# Design review: a nanobody against FliW

The starting design was a 121-residue nanobody (VHH) with no confidently predicted position on its target, the flagellar assembly protein FliW from Gemmatimonas sp. Nothing was tested at the bench, and all structures and binding effects here are computed.

Target, possibly a single domain: MNSIAMDAVSAHAVPDDVAIDVQFPMPLWGIPHARTYALRPASREGVWWLQSHEEPVTTFVLADPFVVEPSYAIDLGEKEKASLRATSADDVIALVILTLPAGPVQPVTGNFRAPVVINLRAGLGLQVVNRDESQHLTRPVSLGAYPLRHDGMAAPATDG

Starting nanobody: QVQLVESGGGLVQAGGSLRLSCAASGYTFSITNMGWFRQAPGKEREGVAAMLLVIGYPLYADSVKGRFTISRDKGKNTVYLQMDSLKPEDTATYYCAARTSSDKDYGYTQWGQGTQVTVSS

Computed backbone of the complex, before any changes:
Amino acid sequence: MNSIAMDAVSAHAVPDDVAIDVQFPMPLWGIPHARTYALRPASREGVWWLQSHEEPVTTFVLADPFVVEPSYAIDLGEKEKASLRATSADDVIALVILTLPAGPVQPVTGNFRAPVVINLRAGLGLQVVNRDESQHLTRPVSLGAYPLRHDGMAAPATDG
Amino acid sequence: QVQLVESGGGLVQAGGSLRLSCAASGYTFSITNMGWFRQAPGKEREGVAAMLLVIGYPLYADSVKGRFTISRDKGKNTVYLQMDSLKPEDTATYYCAARTSSDKDYGYTQWGQGTQVTVSS
């Protein structure tokens, strides 16, 4: 499933907000050497940075698919629930990994087929395949669709 | 609704450097991308560099990677293009451009008037 592996990005714009630690019992696809990540909010609600603690530092941008597709849903099997220590859908969030374009005019895309599912309370994450076969590995995503976080990037907030 | 003003163009010898600025005003909180395009006489306009402002991520055309650097001021709606190791083929009118949150297409809809960059051999 190499086509669903995601490009790492530089973390230069990562905010100073408190990170949530997330452990991956199975590594993210294509990143076999990293199991522990920091999850940090980006400047827009529903957009997150996910950055490995292990070297080489690998950084992803994640986005909440519900913002751009309100019908987006994922079902977890019993092994997946066990891996996430989840008992109900309310225990987890699903985030899609974004691929940043190689040049200035191409769109950002997201992997809606293989989201990262996170139990924030337990600090556990797992990349799963969405059973909805209509979901795509590469779907254009407008980051402008995500609302500004009140204290976010304009977060002139910390210092103006 | 958004006004973009470029500055910093000029004449420079090959191997030299210039720094372009683009200041945005008006309805600036809607801007999601700011970038630079260029057009030489007789050629089509091409993308040079862009900043995905939502995540602060720079993007570059292959022809300028390693030579040009896009950046932004903390807390301001200004982006810069540092152009080093300039070549005569970089001669063009450089346009600042922006994409806003209301744009459904992935194209740039807001444009500055352009600033001339001329690189002499």

Numbering runs sequentially along each chain, without an antibody numbering scheme. Each variant was built from and compared with the working design, the best one so far.

## 1. Position 103

Changing aspartate 103 to alanine in the binder's CDR3 was predicted to weaken binding. The mutation removed a negative charge, but neither version docked convincingly, so no contact explained the result.

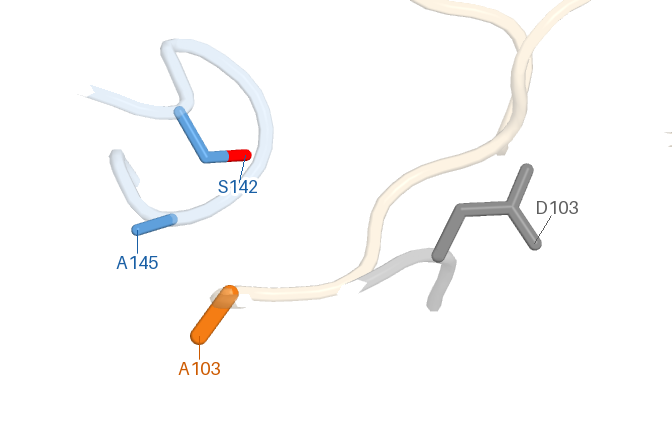
Aspartate 103 to alanine near target Ser142 and Ala145, with the old side chain gray, the new one orange and target residues blue. These views use one predicted model apiece and draw its polar contacts as dashes; the description keeps to bonds found in a majority of the models.

## 2. Position 103

Aspartate 103 to methionine also ranked worse. A long, nonpolar side chain left the binder's placement as uncertain as a short one had.

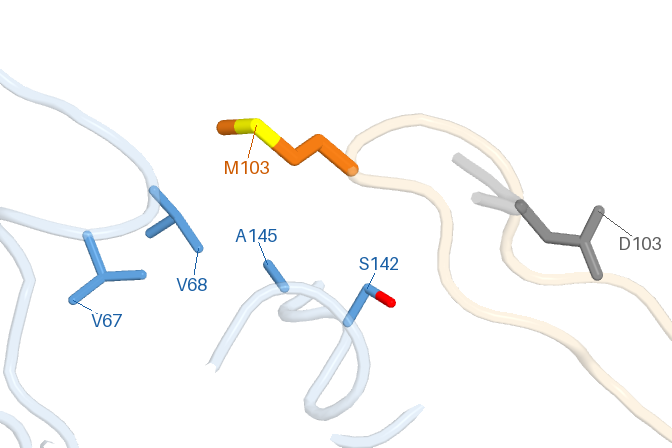
Aspartate 103 to methionine, with target Val67, Val68, Ser142 and Ala145.

## 3. Positions 32, 50 and 59

With threonine 32 to arginine in CDR1, plus alanine 50 to valine and leucine 59 to phenylalanine in CDR2, predicted affinity fell. All three added bulk, but no reliable pose emerged and none could be blamed individually.

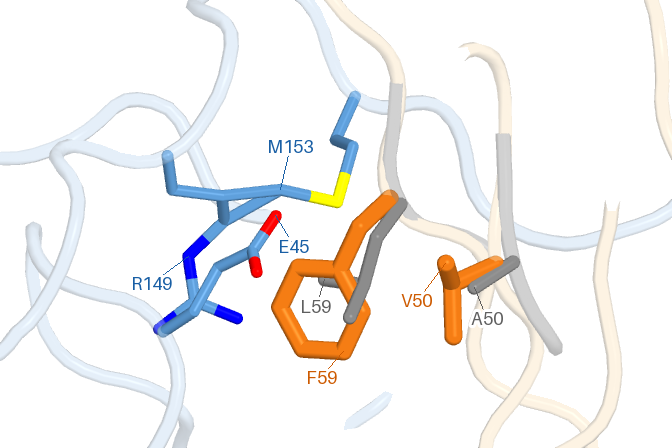
Alanine 50 to valine and leucine 59 to phenylalanine, with target Glu45, Arg149 and Met153.

## 4. Position 59

Leucine 59 to histidine was predicted to bind more weakly. This put a polar ring in CDR2, and the pose remained too uncertain to interpret.

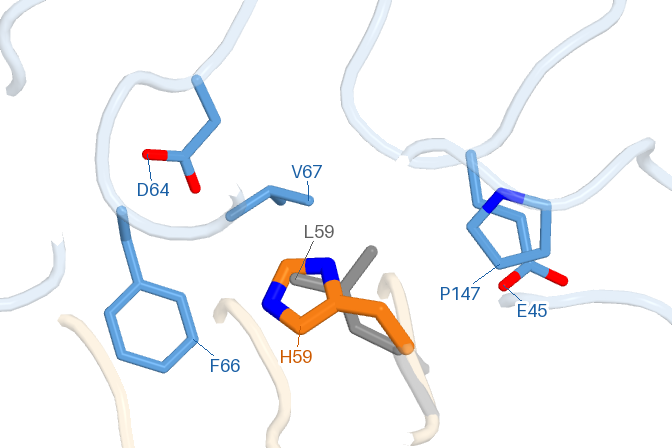
Leucine 59 to histidine, with target Glu45, Asp64, Phe66, Val67 and Pro147.

## 5. Position 101

Serine 101 to tyrosine ranked worse. A large aromatic side chain in CDR3 did not settle the docking, and the starting sequence remained the working design.

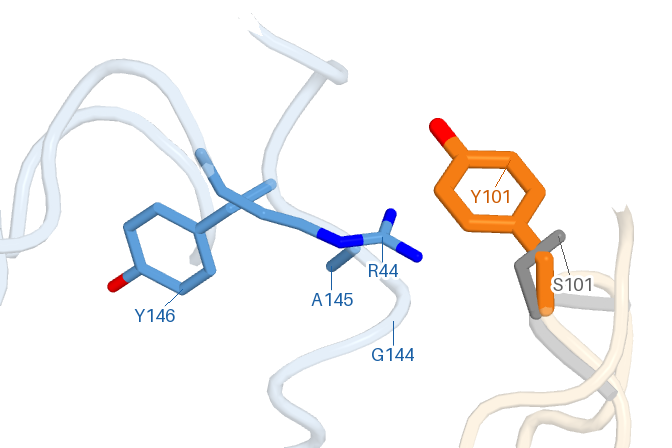
Serine 101 to tyrosine, with target Arg44, Gly144, Ala145 and Tyr146.

## 6. Position 106

Tyrosine 106 to glycine was predicted to strengthen binding and became the working design. The nanobody now had a credible pose, although its Gly106 made no consistent target contact. Removing the ring may have relieved crowding or let CDR3 bend differently.

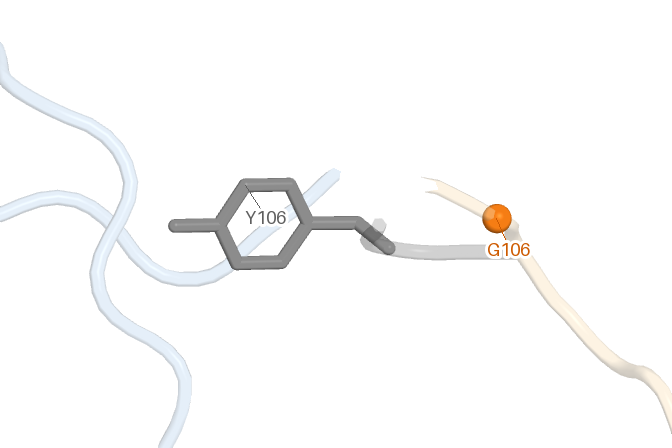
Tyrosine 106 to glycine, with no target residue near enough to draw.

## 7. Position 55

Isoleucine 55 to methionine lowered predicted affinity. Ile55 in CDR2 had rested against the target's hydrophobic Trp49 and Leu100, and with methionine the pose became unreliable again. In this sequence, the stiffer branched side chain may have helped hold the binder in place.

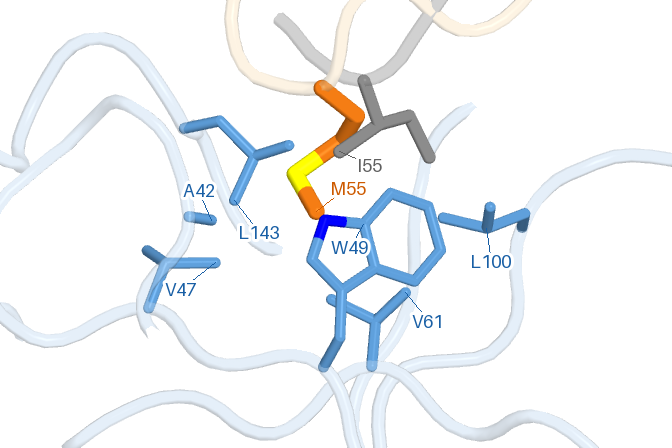
Isoleucine 55 to methionine, with target Val47, Trp49, Val61, Leu100 and Leu143.

## 8. Position 53

Leucine 53 to isoleucine left predicted affinity essentially unchanged and was not kept. Neither isomer made lasting contact with FliW from this CDR2 position.

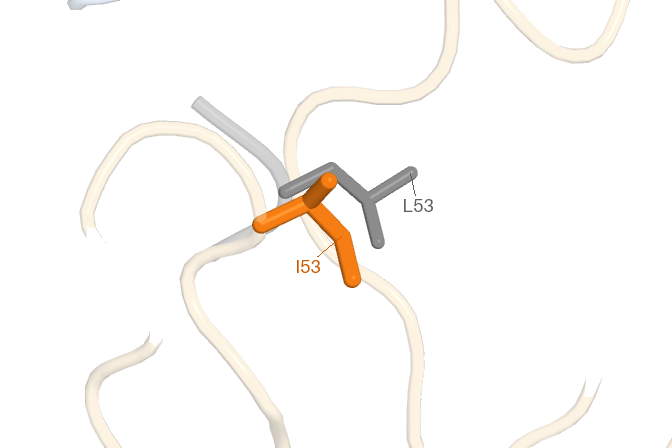
Leucine 53 to isoleucine, with no target residue within drawing range.

## 9. Position 32

Threonine 32 to alanine ranked better and was carried forward. Thr32 had pressed against target Gly144, whereas alanine only grazed Ser142, Leu143 and Gly144, and the binder shifted. Its Phe29 gained a backbone hydrogen bond to target Arg44 and packing against Leu148, while its Arg99 gained a hydrogen bond to the backbone of target Val105. The smaller side chain probably allowed a better fit beside the helix carrying Gly144.

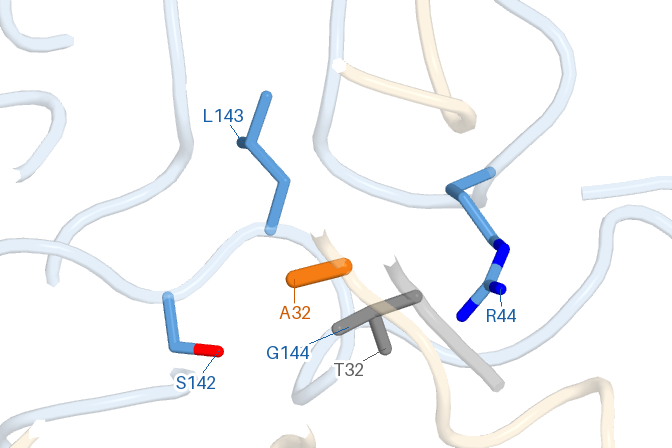
Threonine 32 to alanine, with target Arg44, Ser142, Leu143 and Gly144.

## 10. Position 29

Predicted affinity rose with phenylalanine 29 to serine, which joined the working design. Serine kept both the backbone hydrogen bond to target Arg44 and the contact with Leu148. The aromatic ring in CDR1 thus appeared dispensable, though the contacts did not explain the gain.

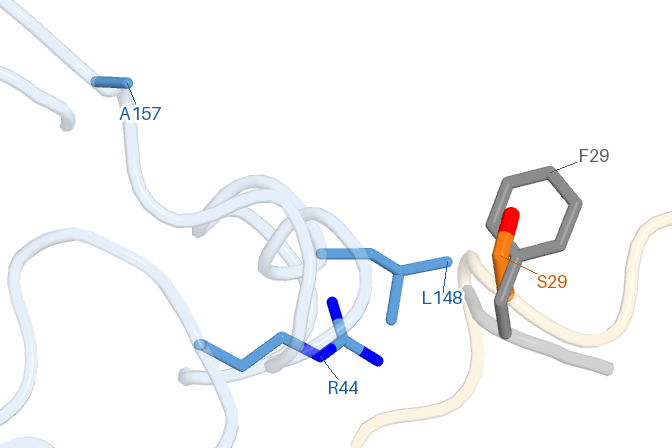
Phenylalanine 29 to serine, with target Arg44, Leu148 and Ala157.

## 11. Position 32

Alanine 32 to histidine ranked far worse. Where alanine had brushed target residues 142 to 144, histidine lay against Gly144. The pose moved, and binder Ser101 lost its contact with target Ala145. As with threonine, extra bulk here seemed to displace the binder.

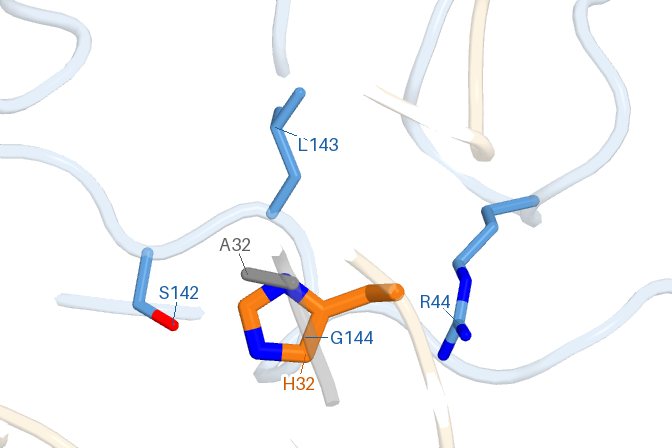
Alanine 32 to histidine, with target Arg44, Ser142, Leu143 and Gly144.

## 12. Positions 55 and 56

Isoleucine 55 to methionine together with glycine 56 to aspartate was predicted to bind more tightly, and both were kept. Met55 retained isoleucine's contacts with target Trp49, Val61 and Leu100 and also reached Leu143. Asp56 lightly touched target Ala13, where glycine had made no regular contact.

Binder Ile31 gained a backbone hydrogen bond to target Arg44, and binder Ala32 settled against Leu143, while binder Val54 lost its backbone hydrogen bond to Ser43. Methionine alone had ranked worse in variant 7, so Asp56 or the intervening CDR1 mutations may have changed how it fitted.

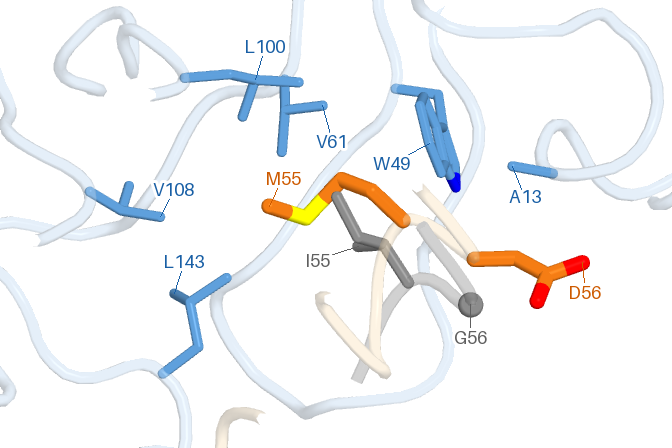
Isoleucine 55 to methionine and glycine 56 to aspartate, with target Ala13, Trp49, Val61, Leu100, Val108 and Leu143.

## 13. Positions 29, 103 and 107

Serine 29 to aspartate, aspartate 103 to serine and glycine 107 to glutamate together raised predicted affinity, and all entered the working design. Asp29 preserved the contacts with target Arg44 and Leu148. Its charge might suit the nearby arginine, but the hydrogen bond still came from the binder's backbone.

In CDR3, Ser103 skimmed target Ser142 where aspartate had made no stable contact, and position 107 still had no consistent partner. Binder Ala32 also gained packing against Ser142. No single mutation could be credited.

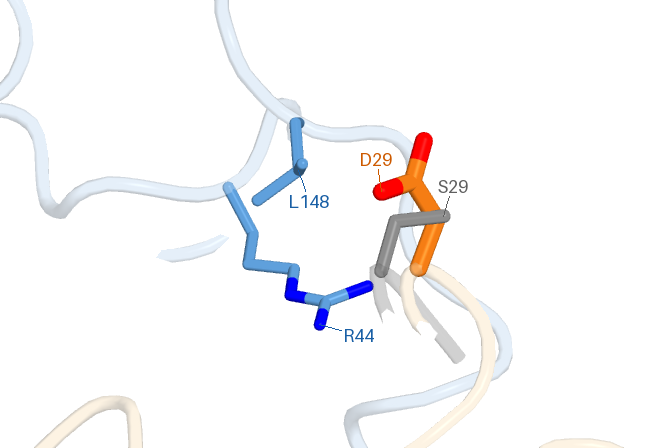
Serine 29 to aspartate, with target Arg44 and Leu148.

## 14. Position 101

Serine 101 to aspartate was predicted to weaken binding sharply. Serine had sat against target Ala145. Aspartate touched Gly144 as well, while binder Ala32 lost Ser142. These helix residues offer no positive side chain to pair with a carboxylate, so both charge and size may have been costly.

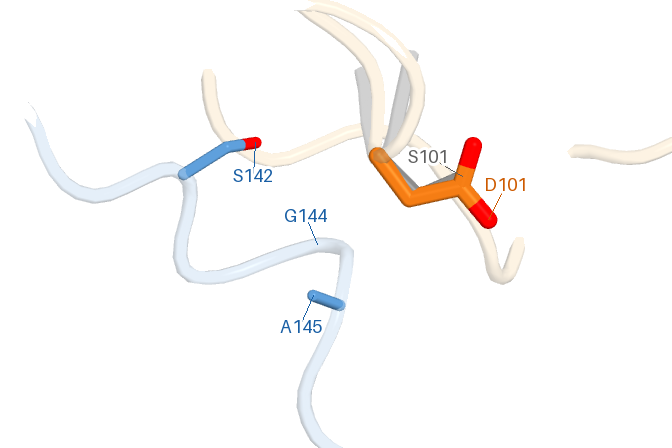
Serine 101 to aspartate, with target Ser142, Gly144 and Ala145.

## 15. Positions 32, 57 and 106

Combining alanine 32 to threonine, tyrosine 57 to phenylalanine and glycine 106 to tyrosine made predicted affinity fall steeply. Thr32 traded alanine's packing on target Ser142 and Leu143 for glancing contacts with Arg44, Leu143 and Gly144. Phe57, lacking the hydroxyl, kept target Leu100 but lost Val9. Where glycine had just brushed target Pro107 and Pro140, Tyr106 lay against both, reached Val141 and Ser142, and hydrogen-bonded to the Pro140 backbone.

The pose shifted, however. Binder Ser101 gained target Gly144, but binder Asp29 lost its bond to Arg44, Leu52 lost Leu100, and Met55 lost Leu143. New local contacts apparently did not offset these losses, although the three mutations' effects could not be separated.

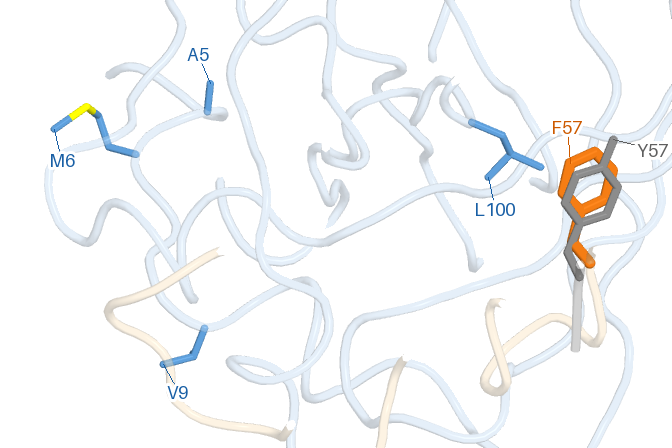
Tyrosine 57 to phenylalanine, with target Ala5, Met6, Val9 and Leu100.

## 16. Position 99

Arginine 99 to tyrosine was predicted to bind much more weakly. From CDR3, arginine had hydrogen-bonded to the backbone of target Val105 and lain against Pro107. Tyrosine did neither and contacted Ser142 instead, while binder Ala32 lost Ser142 and binder Ser101 gained Gly144. Arginine's reach and hydrogen-bond donors seemed well suited to that target loop.

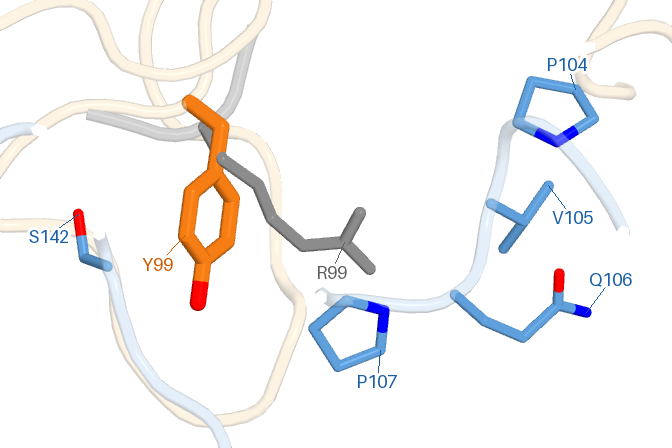
Arginine 99 to tyrosine, with target Pro104, Val105, Gln106, Pro107 and Ser142.

## 17. Positions 52 and 57

Leucine 52 to isoleucine with tyrosine 57 to glutamine ranked worse. Position 52 kept target Val108 but lost Leu100, and position 57 kept Leu100 but lost Val9. Binder Ala32 lost Ser142, Met55 lost Leu143, and Ser101 moved from Ala145 to Gly144. Together, the altered branching and missing ring probably loosened CDR2's hydrophobic packing.

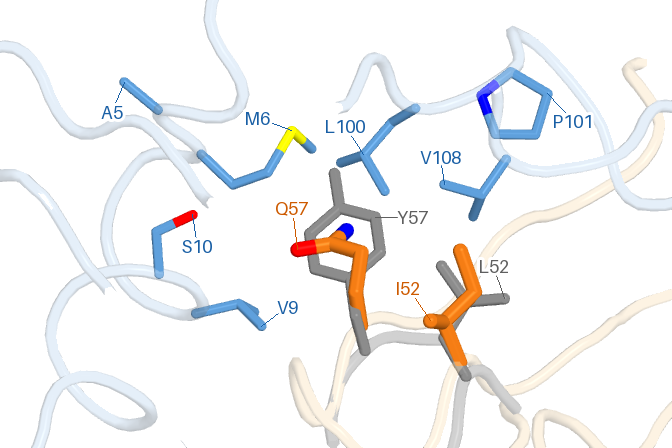
Leucine 52 to isoleucine and tyrosine 57 to glutamine, with target Val9, Leu100, Pro101 and Val108.

## 18. Position 55

Returning methionine 55 to isoleucine reduced predicted affinity. Isoleucine kept target Trp49 and Leu100 and picked up Val61, but lost Val108 and Leu143. Binder Val54 regained its backbone bond to Ser43, while Ala32 lost Ser142. This single mutation showed that methionine was favored in the working design, probably because its longer, flexible chain spanned the hydrophobic patch better.

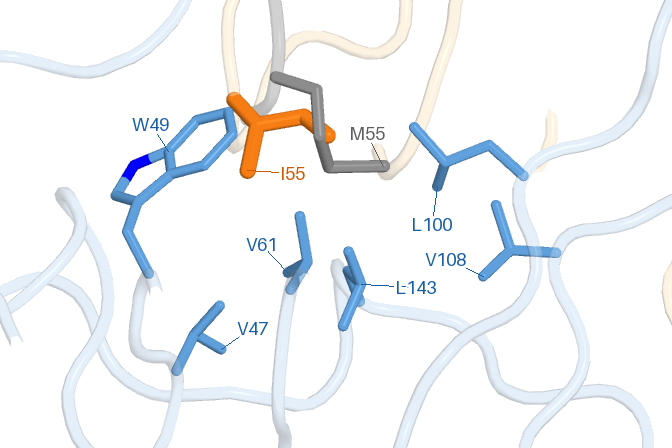
Methionine 55 to isoleucine, with target Val47, Trp49, Val61, Leu100, Val108 and Leu143.

## The resulting design

Variant 13 was the best overall, ranking far better than the start with a confidently predicted interface. It differed from the start by Asp29, Ala32, Met55, Asp56, Ser103, Gly106 and Glu107.

Final nanobody: QVQLVESGGGLVQAGGSLRLSCAASGYTDSIANMGWFRQAPGKEREGVAAMLLVMDYPLYADSVKGRFTISRDKGKNTVYLQMDSLKPEDTATYYCAARTSSSKDGEYTQWGQGTQVTVSS

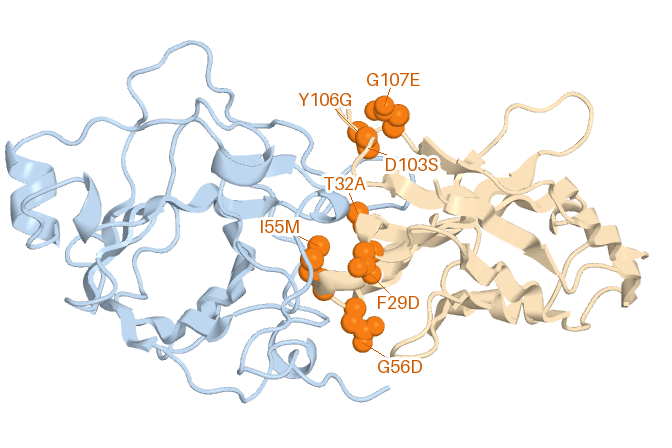
The whole final complex, with the target pale blue, the binder pale orange and side chains that differ from the start as orange spheres.

## What FliW wants from a binder

The predictions favored hydrophobic CDR2 side chains over the target's Trp49, Leu100, Val108 and Leu143. Binder Met55 spanned this patch, supported by Leu52, Val54 and Tyr57, though methionine was preferred only once other mutations were present.

The target loop from Pro101 to Pro107 was held by binder Arg99 and Tyr108, through hydrogen bonds to its backbone, and by packing from Ala50, Leu59 and framework Phe37. Of these, only Arg99 was tested in a reliable pose, and the predictions strongly favored it over tyrosine. Target Arg44 bonded to the binder's backbone at 29 and 31, with a small polar residue preferred to phenylalanine at 29.

Along target Ser142 to Ala145, the predictions favored small, uncharged side chains: alanine at binder position 32 and serine at 101, flanking a backbone hydrogen bond from binder Thr100 to Ser142. They argued against bulk at 32, aspartate or tyrosine at 101, and tyrosine in place of glycine at 106, where extra contacts did not ensure a better ranking.